# Mutating a minibinder against a Campylobacter helix-turn-helix protein

The target is a helix-turn-helix domain-containing protein from Campylobacter, or possibly one domain of it. The site is mostly helical, with nonpolar side chains bordered by charged and polar ones.

Target sequence: MNENYLETKDFLSEKYKKMTLSKEEFAEVLGVSSGTIDNLRRKGKIQSIEVSRYVLFSIEEIAKVVSGVKSLMRFNHTNY

Starting binder, 66 residues: SEEEEDRRLVRAARRRLRAAKRIAYRFRHSRDRRIRRIARTLLIDARIARRGTRNLFGSEDDDDDQ

Folding the sequences together gives this model.
């Protein structure tokens, strides 16, 4: 388990008191604009959760991205 | 170019994060426990933001802030 991942997850959970963040909250975490978050979603660099009309970001996904823990290694080097 | 605009936005965000870190360093030894906690929280916020932008936008800037 990546130590930075756990630190980030625990910190964000305590700061926001919930398990998912809005686009605006995620932008606040990175210090960027909400439009920048939209660009990241469009490029496939982060995963979002769509509930009804809202786009949310789990703190687990955010912590993975921030800590450099990649979602599972690309499979077998055959994935291009 | 969209990639150039992304880099510009990240540099601006990191400049703001450096300013926040400067404020946090000023108060990290405050006699007031609440102010010390706020300062520590700001430092952690800055670390998370810097790592996240580095990982999401690549290594445009290789320098780590101290």
């Amino acid at each position: 388990m990546n130590e930075n991942y756990l630190e980030t997850k625990d910190f964000l959970s305590e700061k926001y008191k919930k398990m998912t963040l809005s686009k605006e909250e995620f932008a606040e975490v990175l210090g960027v604009s909400s439009g920048t978050i939209d660009n990241l979603r469009r490029k496939g660099k982060i995963q979002s959760i769509e509930v009804s009309r809202y786009v949310l970001f789990s703190i687990e996904e955010i912590a993975k991205v921030v800590s450099g823990v990649k979602s599972l290694m690309r499979f077998n080097h055959t994935n291009y | 170019s969209e990639e150039e605009e992304d880099r510009r936005l990240v540099r601006a965000a990191r400049r703001r994060l450096r300013a926040a870190k400067r404020i946090a360093y000023r108060f990290r030894h405050s006699r007031d426990r609440r102010i010390r906690r706020i300062a520590r929280t700001l430092l952690i916020d800055a670390r998370i933001a810097r790592r996240g932008t580095r990982n999401l936008f690549g290594s445009e800037d290789d320098d780590d802030d101290q």

The binder's second helix makes most of the starting contacts, running from target Phe11 past Val66 and Leu30 to Leu40. Its first helix adds salt bridges to target Arg42 and Lys43. All mutations below are in the binder. The structures and the changes in binding are computed, and none is confirmed by measurement.

1. Relative to the starting design, E5R is predicted to bind far better. Neither glutamate nor arginine at this first-helix position holds a steady contact with the target. Elsewhere, binder Arg51 gains a hydrogen bond to target Asn4, while binder Leu56 stops resting against target Lys45. These small shifts do not explain so large a gain. E5R is carried forward.

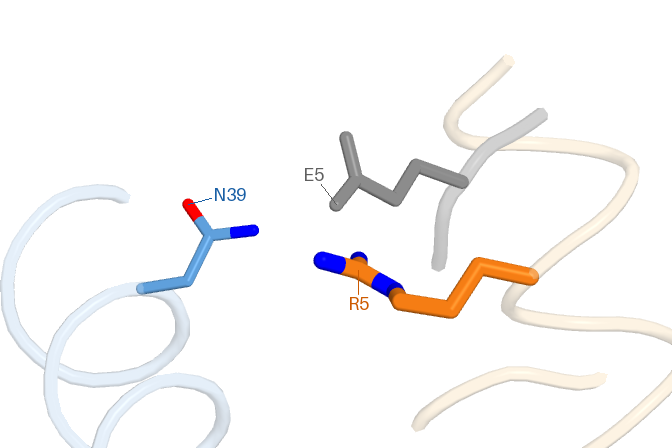
E5R near target Asn39, with the old side chain in gray, the new one in orange and the target residue in blue. Dashes in these pictures mark polar contacts in a single prediction; the text goes by what most predictions agree on, which may be fewer bonds.

2. Computed against the best design so far, I35L, R50F, T53L and N55R together improve binding. All lie in the second helix, though positions 35 and 50 make no lasting contact before or after. Binder Thr53 only grazes target Leu30, whereas Leu53 packs against both Leu30 and Val32. Binder Arg55 trades the asparagine's hydrogen bond to the backbone of target Val66 for contact with Gly68. Binder Ile48 also reaches target Leu12, although some other packing is lost. Leucine covering a nonpolar patch is a plausible source of the gain, but this variant cannot separate the four mutations. All are kept.

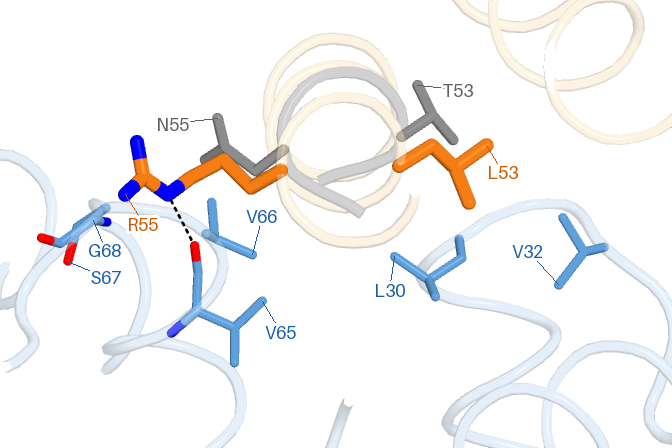
N55R and T53L with target Leu30, Val32 and Val65 through Gly68.

3. Following G58D, the binder is expected to hold the target about as tightly as the best design so far. Glycine in this loop has no stable contact, while aspartate forms a salt bridge with target Lys45. An exposed ion pair often barely repays the cost of displacing water and ordering a loop, which may be the case here. Gly58 stays.

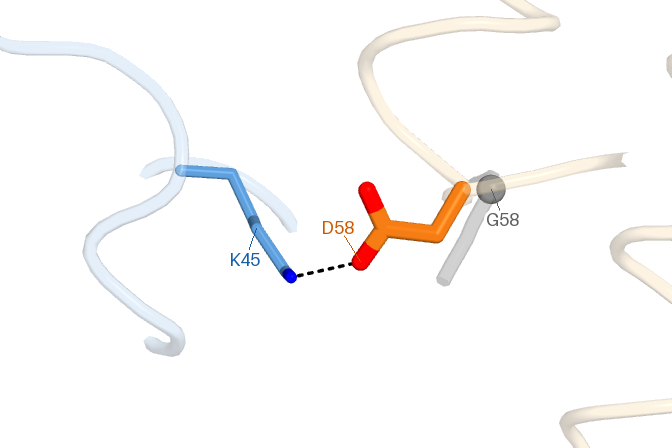
G58D with target Lys45.

4. The variant with L9N, R33A and E60P is modelled to engage the target less strongly than the best design so far. Binder positions 33, in the second helix, and 60, in a loop, have no steady partner either way. In the first helix, Asn9 still touches target Val32 as leucine does, but a polar amide is a poorer match for valine. That mismatch may contribute, as may the lost contact between binder Ile48 and target Leu12. The mutations are dropped.

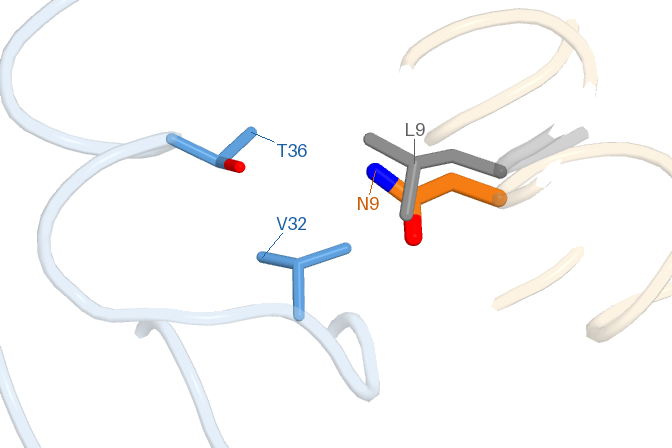
L9N with target Val32 and Thr36.

5. For R5S, A49I and E60Q, we'd expect far weaker binding than for the best design so far. Binder Ile49 meets target Leu30 just as alanine does, and Ser5 and Gln60 make no consistent contact. Removing binder Arg5 takes a positive charge away from target Lys43, which by itself should help. However, binder Asp6 loses its salt bridge to that lysine, and binder Leu9 and Ile48 lose target Val32 and Leu12, respectively. Extra bulk at position 49 may shift the binder, or losing Arg5 may undo the earlier gain. None is kept.

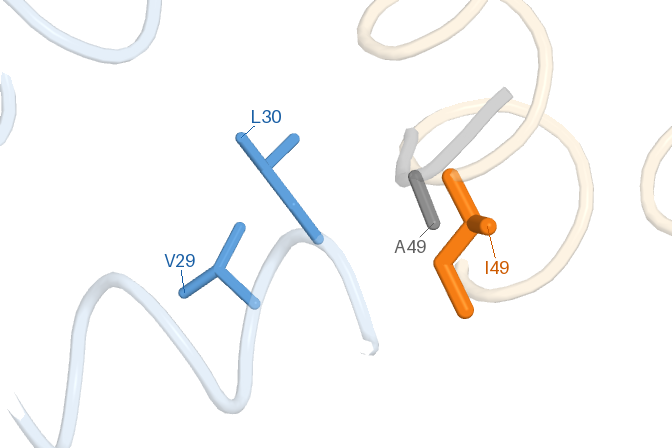
A49I with target Val29 and Leu30.

6. Predicted affinity with D6L, D45N, L53H and L56M shows a large decline from the best design so far. The binder cannot be placed reliably, so only the old contacts offer clues. Binder Asp6 and Asp45 pair with target Lys43 and Lys15, and both replacements remove the charge. Binder Leu53 covers target Leu30 and Val32, while binder Leu56 sits among target Leu40, Lys45 and Val65. Polar histidine and flexible methionine may fit these places less well, but no single mutation can be blamed. All are discarded.

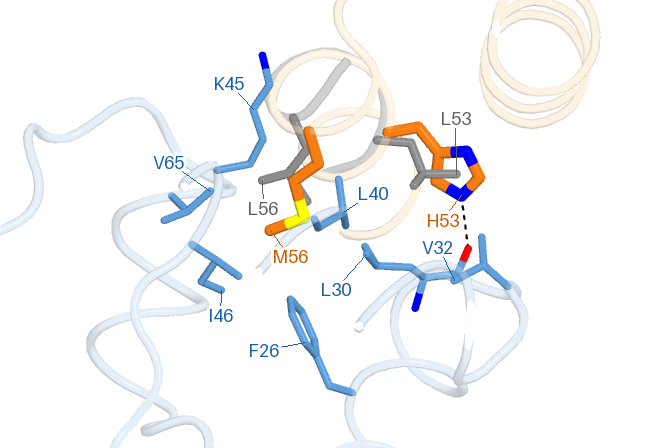
L56M and L53H with target residues including Leu30, Val32, Leu40, Lys45 and Val65.

7. Relative to the best design so far, the combination of L9Y, T41N and R55Q is predicted to bind better. Binder Tyr9 keeps leucine's contact with target Val32, extends to Thr36 and hydrogen-bonds to the backbone of Ser33. Binder Asn41 and Gln55 retain the old contacts with target Phe11 and Gly68, respectively. Elsewhere, binder Ile44 gains target Glu7, binder Arg51 shifts its packing from target Val66 to Asn4, and binder Asp6 loses its salt bridge. Tyrosine's ring and hydroxyl seem suited to a patch that is part nonpolar and part polar, though its effect is not isolated. All three mutations are carried forward.

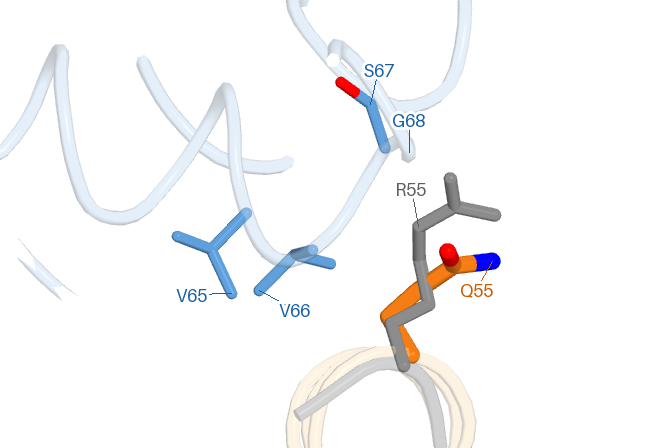
R55Q with target Val65, Val66, Ser67 and Gly68.

8. Computed against the best design so far, R5P, R47V and F57Y weaken binding. Binder Val47 cannot make arginine's salt bridge to target Glu7. Binder Tyr57 keeps target Leu40 but loses phenylalanine's contact with target Thr36. Proline replaces an arginine that only brushes the target, yet it may distort the first helix. That would fit the loss of binder Glu2's salt bridge to target Lys43 and binder Tyr9's hydrogen bond to target Ser33. The variant is set aside.

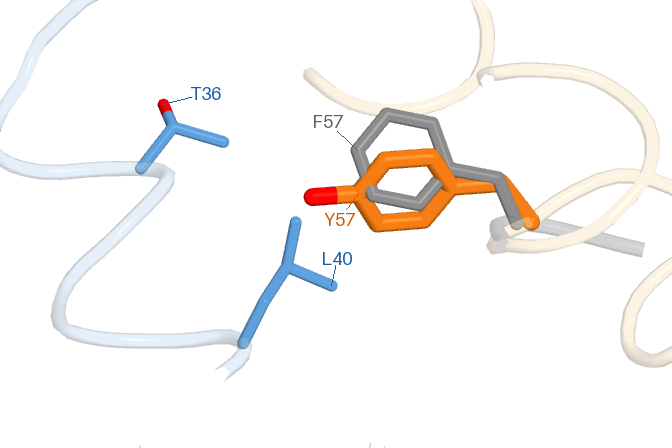
F57Y with target Thr36 and Leu40.

9. Following E2K, I48Y and A49R, the binder is expected to bind much less tightly than the best design so far. Reversing the charge at binder position 2 removes the salt bridge to target Lys43. Binder Ile48 nestles among target Thr8, Phe11, Leu12 and Val66, whereas tyrosine gives up Phe11 and Leu12 and hydrogen-bonds to Glu7. Binder Arg47 loses its salt bridge to that glutamate. Binder Arg49 adds hydrogen bonds to the backbone of target Glu28 and Val29. The new polar contacts apparently cannot repay the lost packing and charge pairs, and none of the mutations is kept.

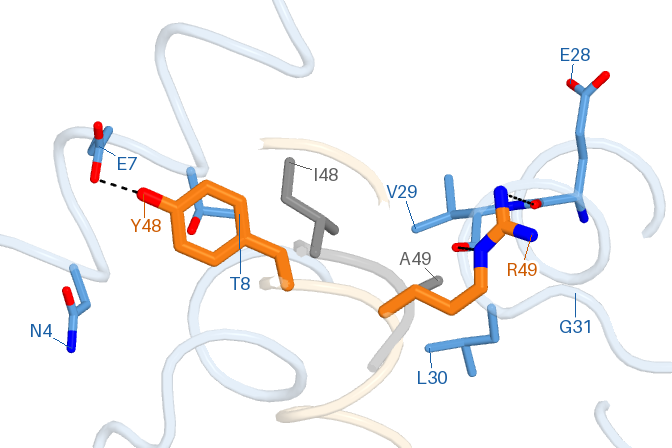
I48Y and A49R with target residues including Glu7, Thr8 and Glu28 through Gly31.

10. The R51P variant is modelled to engage the target far less strongly than the best design so far. Binder Arg51 lies against target Asn4 and hydrogen-bonds to it; with proline, no trustworthy arrangement of the complex emerges. Proline removes that bond and lacks the backbone NH that a helix needs, so it probably also disturbs the main contact helix. Arg51 stays.

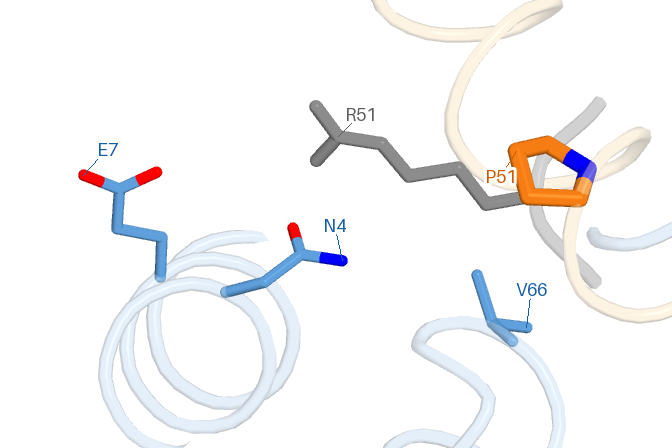
R51P with target Asn4, Glu7 and Val66.

11. For I44E, D45E, I48L and L53I, we'd expect much weaker binding than for the best design so far. Binder Glu45 and Leu48 keep their predecessors' partners. Binder Ile53, which branches closer to the backbone than leucine, only skims target Leu30 and Val32. Binder Glu44 keeps target Phe11 but leaves Glu7, perhaps repelled by its like charge, and binder Arg47 loses its salt bridge there. Looser packing and charge repulsion could both contribute. The mutations are not adopted.

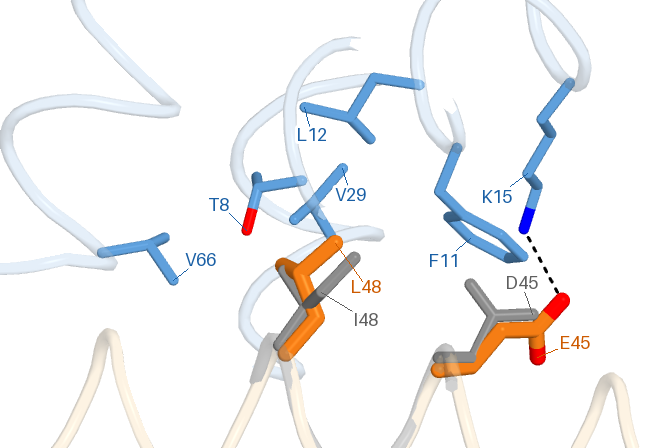
I48L and D45E with target Thr8, Phe11, Leu12, Lys15, Val29 and Val66.

12. Predicted affinity with S59F shows little departure from the best design so far. Neither side chain at this loop position settles on the target. Elsewhere, binder Leu56 gains target Leu30, and binder Arg51 loses its packing against target Asn4. A large nonpolar group presumably offers little without a surface to cover. Ser59 remains.

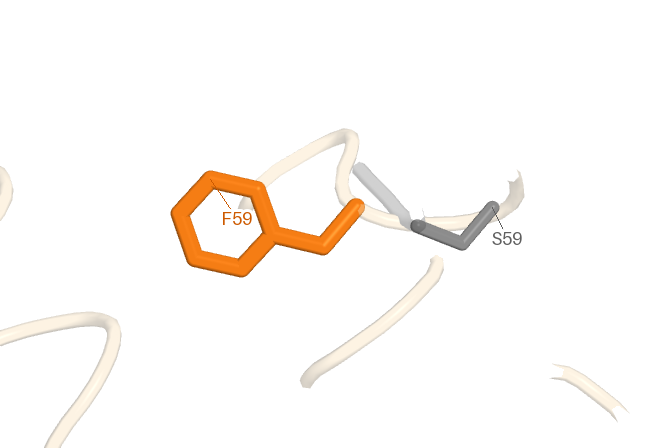
S59F, with no target residue near enough to be drawn.

13. Relative to the best design so far, I44T is predicted to bind about the same. The smaller threonine still touches target Phe11 but no longer Glu7. Binder Arg47 also loses its salt bridge to that glutamate, and binder Arg51 moves its packing from target Asn4 to Val66. This suggests that the contacts with target Glu7 are dispensable, so their loss alone is unlikely to explain variants 8, 9 and 11. Binder Ile44 is retained.

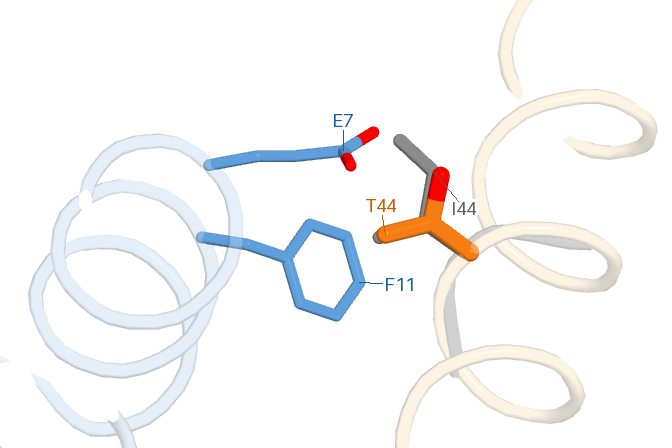
I44T with target Glu7 and Phe11.

14. Computed against the best design so far, D45A leaves binding roughly flat. Alanine keeps the contact with target Phe11 and gives up the salt bridge to target Lys15. That ion pair may be worth little, or alanine's preference for helices may offset its loss. Binder Asp45 stays.

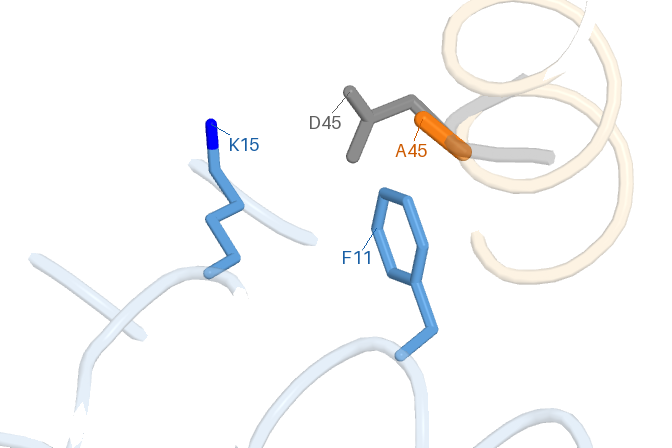
D45A with target Phe11 and Lys15.

15. Following E2A, N41Y, I44N and D45L, the binder is expected to bind far less tightly than the best design so far. All three new second-helix residues still touch target Phe11, and binder Tyr41 hydrogen-bonds to target Lys15, but the salt bridges from binder positions 2 and 45 disappear. The first helix seems to shift: binder Asp6 gains hydrogen bonds to target Thr36 and Asn39, while binder Tyr9 leaves target Val32 and Ser33. Binder Ala49 also loses target Leu30. Since positions 44 and 45 each tolerate a single change, this wider rearrangement may matter more. Nothing is carried forward.

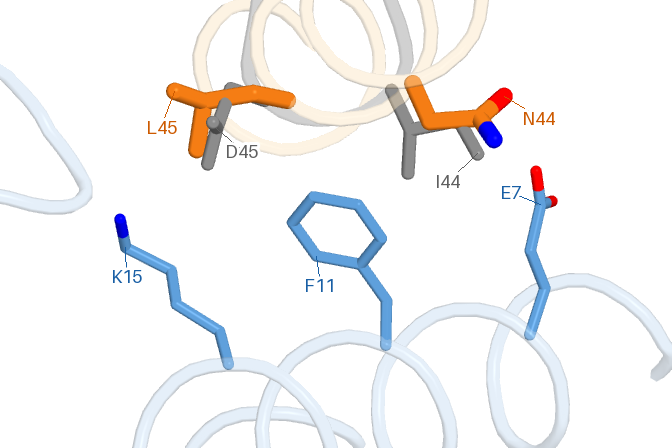
I44N and D45L with target Glu7, Phe11 and Lys15.

16. The variant with I44T, D45A and L53A is modelled to engage the target less strongly than the best design so far. Binder Thr44 and Ala45 both keep target Phe11, though the salt bridge to Lys15 is gone. Binder Ala53 falls short of target Leu30 and Val32, and binder Tyr9 switches its hydrogen bond from target Ser33 to Thr36. Because I44T and D45A are each about neutral alone, losing the leucine is the likeliest cause, although their joint effect is untested. The variant is dropped.

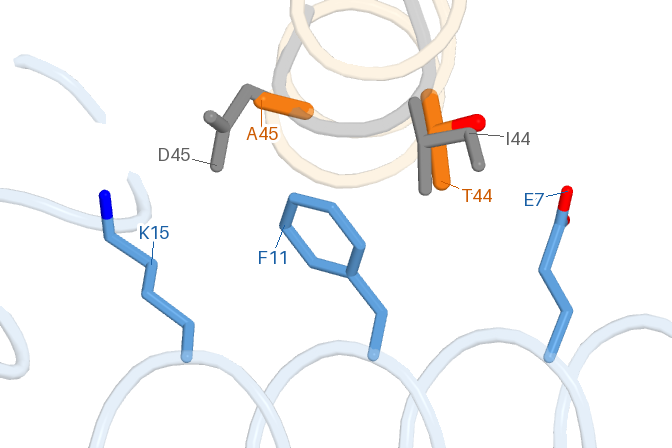
I44T and D45A with target Glu7, Phe11 and Lys15.

17. For I44W, we'd expect binding on par with the best design so far. Tryptophan lies against target Glu7 and Phe11 as isoleucine does, while binder Arg47 loses its salt bridge. With both threonine and tryptophan tolerated, binder position 44 probably sits at an open edge where extra bulk earns little. Ile44 stays.

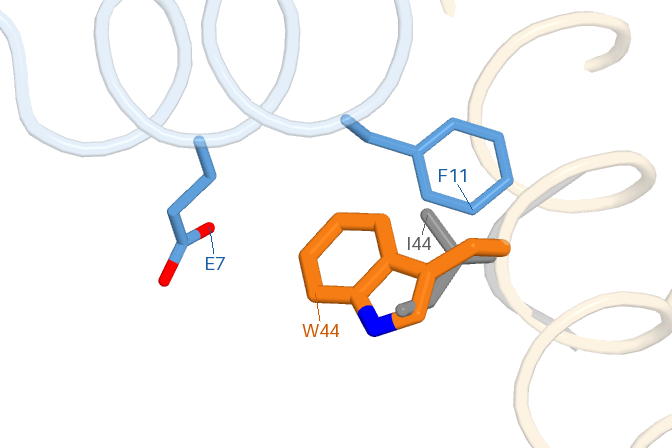
I44W with target Glu7 and Phe11.

The best design overall is variant 7, which differs from the start by E5R, L9Y, I35L, T41N, R50F, T53L and N55Q. It is predicted to bind far better than the starting design, and its interface is modelled with confidence.

Final sequence: SEEERDRRYVRAARRRLRAAKRIAYRFRHSRDRRLRRIARNLLIDARIAFRGLRQLFGSEDDDDDQ

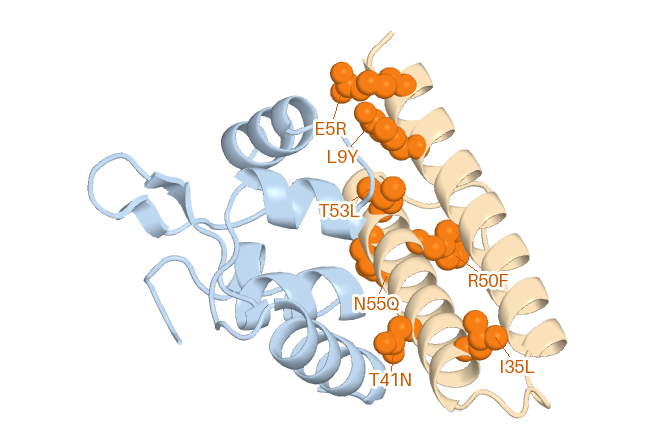
The final complex, with the target in pale blue, the binder in pale orange and side chains that differ from the start as orange spheres.

The predictions favor an unbroken second helix that lays nonpolar side chains along the target. Binder Ile48 fits against target Thr8, Phe11, Leu12 and Val66, and binder Leu53 covers target Leu30 and Val32 beside the binder's small Ala49. Binder Leu56 and Phe57 meet around target Leu40. Of these, leucine at position 53 has the best support, though all were changed only in combinations. On the first helix, the favored design sets Tyr9 against target Val32, Ser33 and Thr36, and an acidic Glu2 opposite target Lys43. It also keeps Arg5, whose large predicted benefit the contacts do not explain.

Binder positions 44 and 45 tolerate the single changes tried, and an added salt bridge or aromatic ring at loop positions 58 and 59 brings no clear predicted gain. The predictions disfavor proline in the helices, especially in place of Arg51. More tentatively, they argue against alanine, isoleucine or histidine at position 53, bulkier residues at 48 and 49, asparagine at 9, and removing the negative charge at 2.